Engineer: The target is a C2 domain-containing protein from Euteleostomi: MVSLLSFVPDTYGKLCLLNSMGQEMSRCKTSIRRGQPNPIYKETFVFQVALFQLSDVTLMISIYNRRSMKRKEMIGWISMGQNSSGEEEQNHWQEMKETKGQQVCRWHTLLES

The starting antibody Fv, numbered sequentially along each chain, is: VH: QVQLQESGPGLVKPSETLSLTCTVSGSSISFYPWHWVRQPPGKGLEGLGVIYSDGTAYYNSALMSRVTISKDNSKSQVSLKMSSLTAADTAVYYCARKRGPFYLDVWGQGTTVTVSS VL: DIQMTQSPSSLSASLGDRVTISCSASQGIRDFLNWYQQKPDGTVKLLIYYADVLKSGVPSRFSGSGSGTDYTLTISSLQPEDIATYYCQQNYLAPYTFGGGTKLEIK

Predicted starting complex, target first:
């Protein structure tokens, strides 16, 4: 017998904006979605980036499983911008830059921790 | 399957310029940063620099006057040039793909460069 | 550039031993610290990234810990295939730099 999700995790997302040198400029966290194996966060975060910095920053998005009040573990991550995690992430970033303020919505596959 | 293959001269003379090419198959090079790393015989790994998707490069400060990293997206090639070679530049030279802000996920097999008169 | 100091430079241990390797950065690196394994044939493999995240496919006997400037790689029970040289690397501030390496041998 194989059990893929015997316990339903409590999860949250973390969004970090990194500068060209890798230093964290800002950070946001979603609320925790309790007991949801397929969580929906539906939260909006605003990151202020100077136009000249837009090609130099990296947006890192990671999903965490909160195991207890003191423990967390990273389920997976993606990144886009200067330090892109893959083609779909880089294409999303480039598309965002080109659409000049129109919303761009894309699917991304998390890299496993 | 992403594969990285370094190529270039095996033997070069002091004061000359080294030119190495990393040819990438199985992946477009335009979506990722690319590193060059070297390892002198019996010594540790030394990062030489990174080139990002937009062509911006950052170099090891001890070497930055002598090192240039470039790429040609249409040929799927990442290149290293190093001028004013000395015997201290004898090493195995690797290229590697950077994945996100975290790590180098694919490495080439390396190419040995000997600097000798 | 951020200097990475790794110790010990070499280590000899028996099978089944707990092995610990240390890495210190010249400034805080906010957990952007990787551990790589280089086998005798020269191949390089990522073990741990972001200080304590185990790369998929890496045995659970490997673990990472630390914060700020001081980081540690631990092998809980040394196995024969762990004969290698281990490198830490900071990935916080370009240019990204490596520690001097720790050559691990089995007695």

Analyst: Every structure and binding outcome here is computed from a modeled interface, not measured.

Engineer: What does LC R30Y/Y92F do?

Analyst: It ranks lower. LC R30 sits near the like-charged target R27, and tyrosine removes that pairing but finds no steady partner. LC F92 keeps the contacts with target loop residues G22 and Q23. These contacts don't explain the drop.

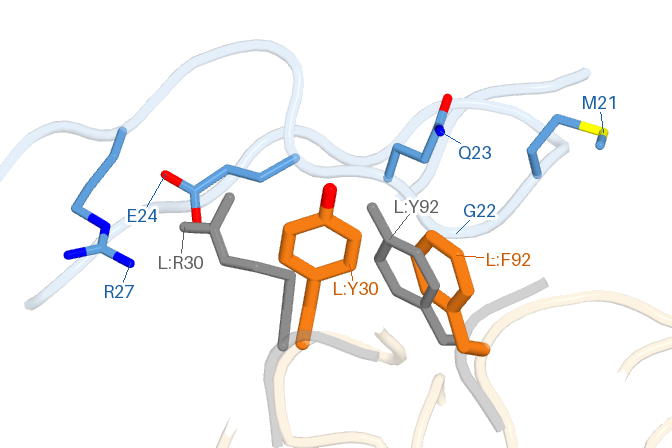
LC R30Y/Y92F near target G22, Q23 and R27, with old side chains gray, new ones orange and target residues blue. Here and below, any dashes link polar atoms that lie close in one sampled model; the text goes by what most predictions agree on, which may be fewer bonds.

Engineer: And HC R99S/P101Q, in CDR-H3?

Analyst: Predicted binding is sharply reduced, and the candidate cannot be placed reliably. HC R99 lies against target W77, S85 and L111 and hydrogen-bonds to the S85 backbone. HC P101 covers target strand residues L18, M60, W77 and S79. Serine may be too short, or glutamine too polar for that largely hydrophobic surface.

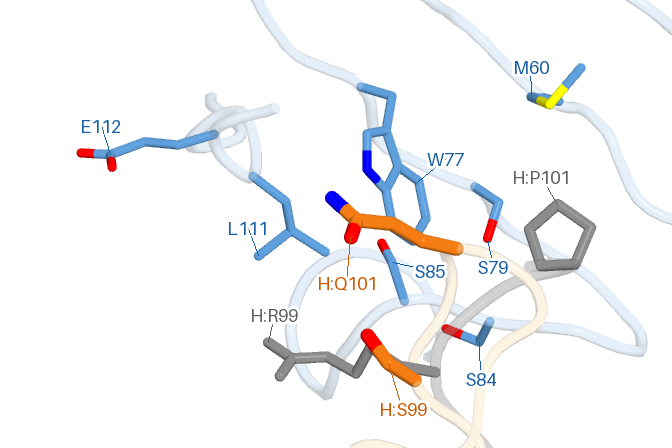
HC R99S/P101Q overlaid on the parent's pose near target M60, W77 and S85.

Engineer: How about HC F102N with LC L54H?

Analyst: The pair is predicted to be very damaging, leaving the binding mode uncertain. HC F102 rests on target M60, M74 and W77, while LC L54 only grazes target S113. A polar asparagine on that greasy patch is the likelier cause.

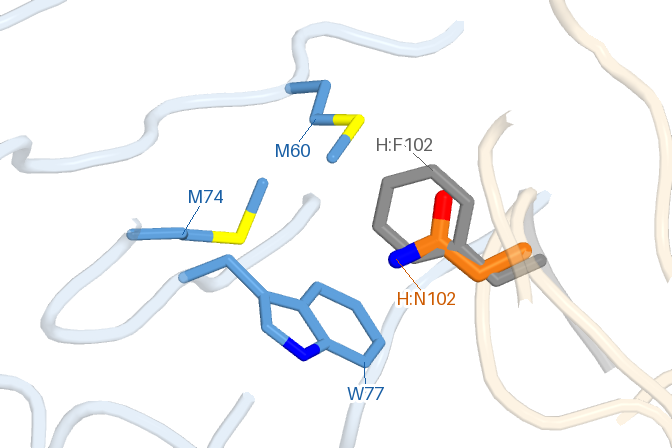
HC F102N beside target M60, M74 and W77.

Engineer: What about HC F102S/Y103L with LC Y92H?

Analyst: This ranks far lower, with no dependable placement. The changes remove the HC rings that contact target W77 and alter LC 92 beside target G22 and Q23. Lost hydrophobic cover is plausible, though no single change can be blamed.

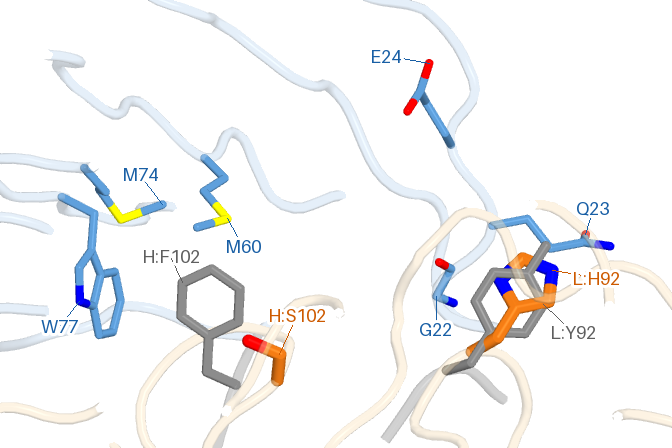
HC F102S and LC Y92H near target W77, M60 and G22.

Engineer: What happens with HC Y58H/P101I?

Analyst: Predicted binding is improved, and this becomes the parent sequence. HC I101 keeps target L18 and M60 and reaches T58 instead of W77 and S79. Its branched hydrocarbon may suit those strands. The gain comes although HC H58 only brushes target M21, where tyrosine sat firmly, and HC K98 loses its hydrogen bond to target N83. The LC F32 and Y50 contacts with target L18 and M74 also fade.

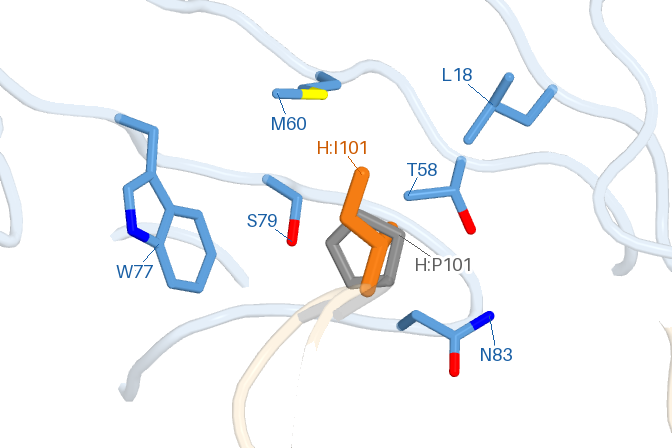
HC P101I among target L18, T58 and M60.

Engineer: And HC F31Y with LC F32Y/A94E?

Analyst: These changes are predicted to be advantageous and are carried forward. In CDR-H1, HC Y31 keeps the ring against target helix residues E87 and Q90, and its hydroxyl allows a hydrogen bond to E87. That may drive the gain, but LC Y32 also adds light contact with target L18 and E24, and LC E94 with target S20.

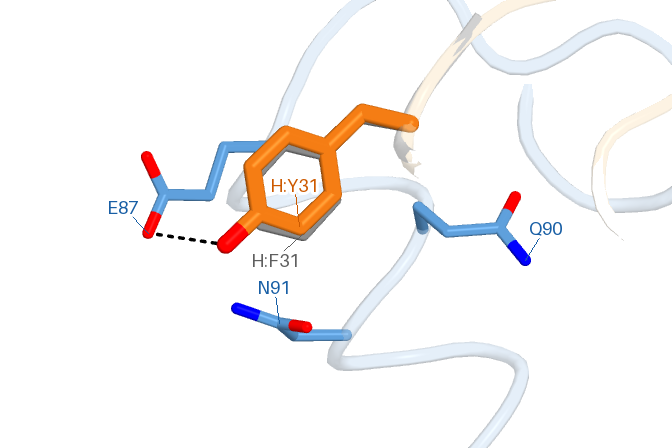
HC F31Y beside target E87 and Q90.

Engineer: How does HC H58G with LC Y32F/K55L fare?

Analyst: It ranks lower. HC 58 loses its faint contacts with target S20 and Q82, and LC 32 those with target L18 and E24. LC 55 has no steady partner either way. LC Y49 also stops resting on target W77, so small losses may add up.

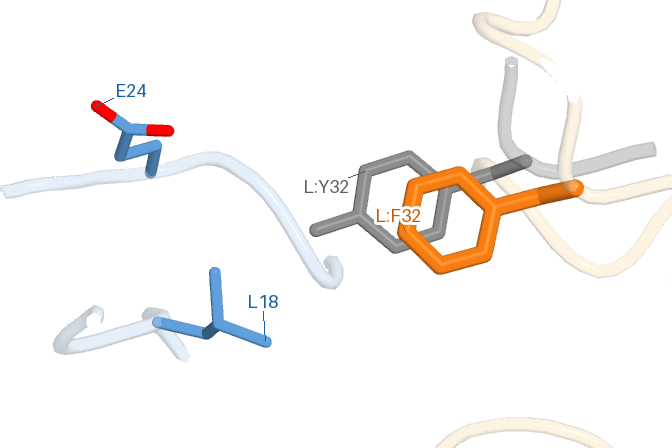
LC Y32F near target L18 and E24.

Engineer: What follows from HC R99L/F102Y?

Analyst: Predicted binding is greatly reduced, and the model settles on no trustworthy arrangement. Leucine lacks the reach and polar tip of HC R99, which bonds to the target S85 backbone and contacts L111. HC Y102 brings a hydroxyl to the patch of target M60, M74 and W77. Either could be responsible.

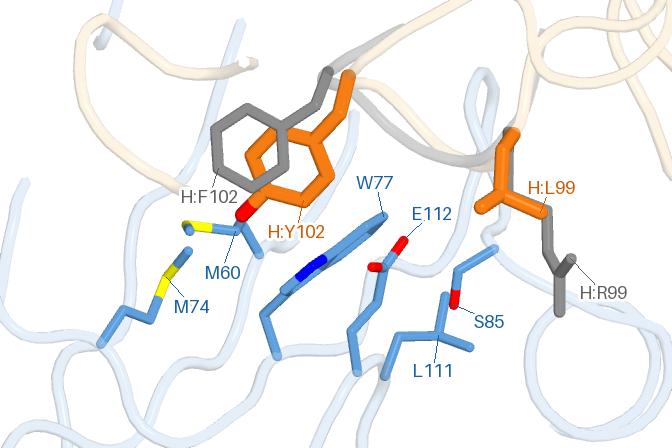
HC R99L/F102Y overlaid on the parent's pose near target M60, W77 and S85.

Engineer: What about LC Y92I/L93H, in CDR-L3?

Analyst: The candidate ranks higher and becomes the parent sequence. Where LC Y92 only skims target M21 to Q23, isoleucine sits against G22 with a backbone-to-backbone hydrogen bond. LC H93 keeps target M21 but lets go of Q23. LC R30 trades a salt bridge with target E24 for a bond to the G22 backbone, and the HC I101 backbone bonds to target S79. The new pair may let the loops sit closer.

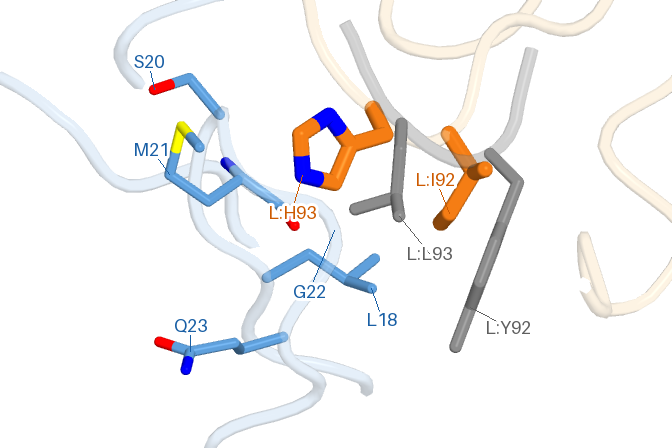
LC Y92I/L93H beside target M21, G22 and Q23.

Engineer: And HC F102L with LC L54Q?

Analyst: Predicted binding is essentially unchanged, so the parent sequence stays. Leucine contacts target M60 and W77 as phenylalanine does, suggesting that hydrophobic bulk matters more here than a ring. LC 54 still just grazes target S113. LC Y50 gains a hydrogen bond to target K14, while LC Y49 loses one to the target E112 backbone.

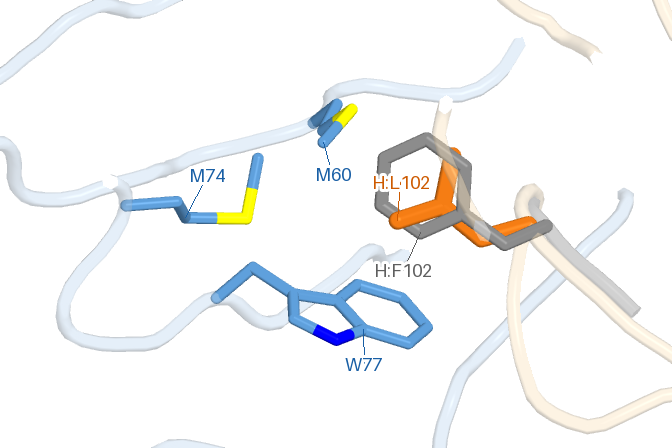
HC F102L against target M60 and W77.

Engineer: What does HC Y32F with LC Y50R do?

Analyst: It is predicted to be damaging. HC F32 keeps target G86 and adds S85, and LC R50 contacts target M74 more firmly than tyrosine does. However, HC P33 and K98 lose hold of target N83, and HC I101 loses its bond to target S79. Those indirect losses may outweigh the local gains.

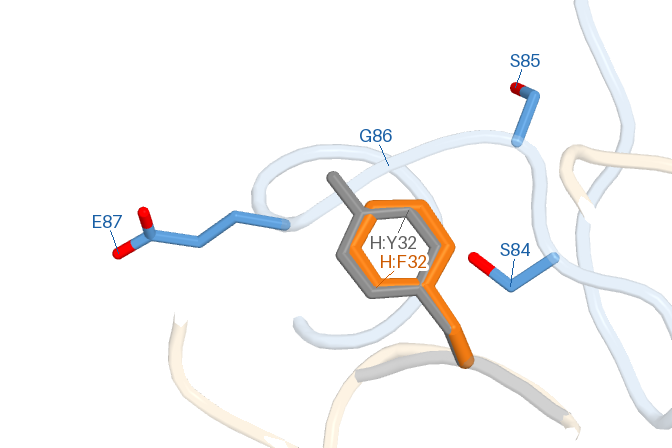
HC Y32F near target S85 and G86.

Engineer: How about HC K98Q/F102L with LC R30S?

Analyst: This ranks far lower. HC Q98 still bonds to target N83, and HC L102 keeps its contacts, but LC S30 loses the bond to the target G22 backbone. LC Y49 also loses its bond to target W77, and HC I101 leaves target L18. Since HC F102L was tolerated earlier, suspicion falls on the other changes, both of which remove a long, positive side chain.

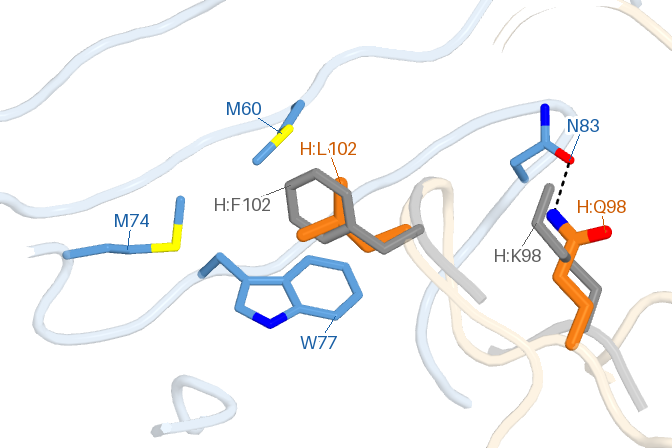
HC K98Q/F102L near target N83, M60 and W77.

Engineer: And HC Y52T/F102L?

Analyst: Predicted binding is strongly reduced. HC Y52, in CDR-H2, lies against target Q82, which the shorter threonine no longer holds. The HC P33 and K98 contacts with neighboring target N83 go too. HC L102 again keeps target M60 and W77, so the missing tyrosine is the likelier cause.

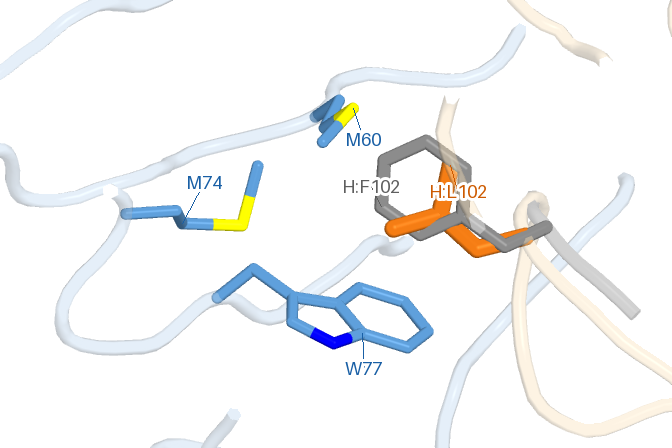
HC F102L beside target M60 and W77.

Engineer: What happens with LC Y49G/A51L?

Analyst: The changes are predicted to be highly damaging. Framework residue LC Y49 rests on target W77 and hydrogen-bonds to both W77 and the E112 backbone, and glycine keeps none of this. LC 51 has no steady contact before or after, though leucine could act indirectly. Bonds to target N83, S79 and G22 also disappear.

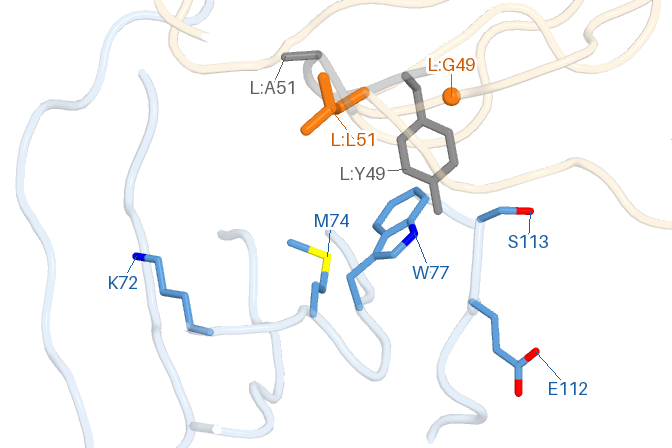
LC Y49G/A51L near target W77 and E112.

Engineer: And LC Y49F/Y50G?

Analyst: It ranks much lower. Without the hydroxyl, LC F49 loses both hydrogen bonds and lies against target S113 instead of W77. LC G50 gives up light contacts with target K14, Y64 and M74, and the same distant bonds vanish. The hydroxyl probably matters, though neither candidate changes LC 49 alone.

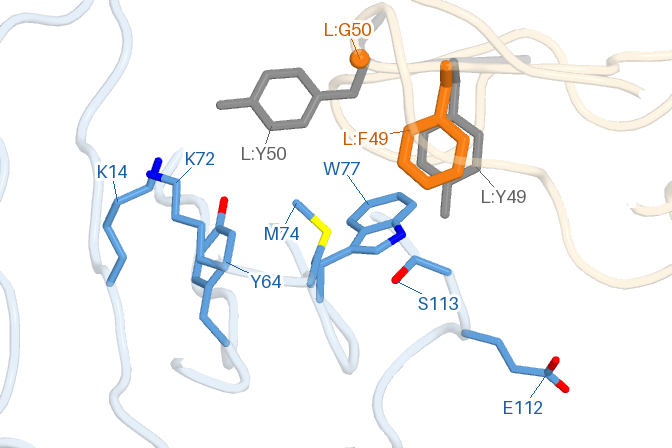
LC Y49F/Y50G near target M74, W77 and S113.

Engineer: Which candidate is best overall?

Analyst: The one combining HC F31Y/Y58H/P101I with LC F32Y/Y92I/L93H/A94E. It ranks far above the start, with a confidently modeled interface. Its sequence is: VH: QVQLQESGPGLVKPSETLSLTCTVSGSSISYYPWHWVRQPPGKGLEGLGVIYSDGTAHYNSALMSRVTISKDNSKSQVSLKMSSLTAADTAVYYCARKRGIFYLDVWGQGTTVTVSS VL: DIQMTQSPSSLSASLGDRVTISCSASQGIRDYLNWYQQKPDGTVKLLIYYADVLKSGVPSRFSGSGSGTDYTLTISSLQPEDIATYYCQQNIHEPYTFGGGTKLEIK

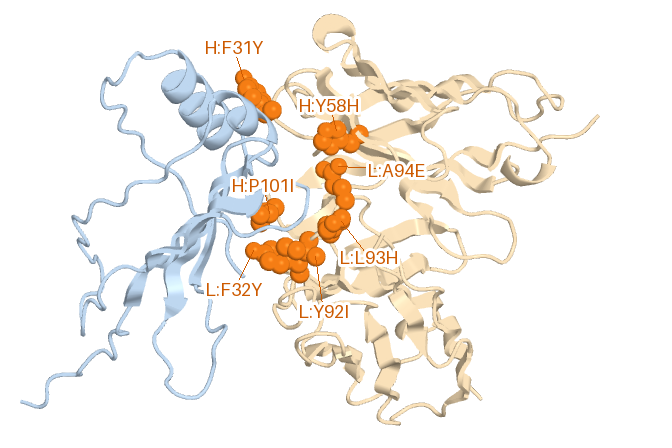
The final complex, with the target pale blue, the binder pale orange and changed side chains as orange spheres.

Engineer: What does this target want from a binder?

Analyst: The predictions favor hydrophobic side chains over target L18, M60 and W77: isoleucine at HC 101 and phenylalanine or leucine at HC 102, with HC Y103 alongside. Around that core, they favor HC K98 and R99 on the target N83 to S85 loop, and tyrosines at HC 31, HC 52 and LC 49 facing target E87, Q82 and W77. LC R30, I92, H93 and E94 hold target S20 to G22, largely through its backbone.

They disfavor polar replacements at HC 101 and 102, shortening HC R99 or Y52, and replacing LC R30 or Y49. Because the changes come in groups, each single-position preference remains an inference.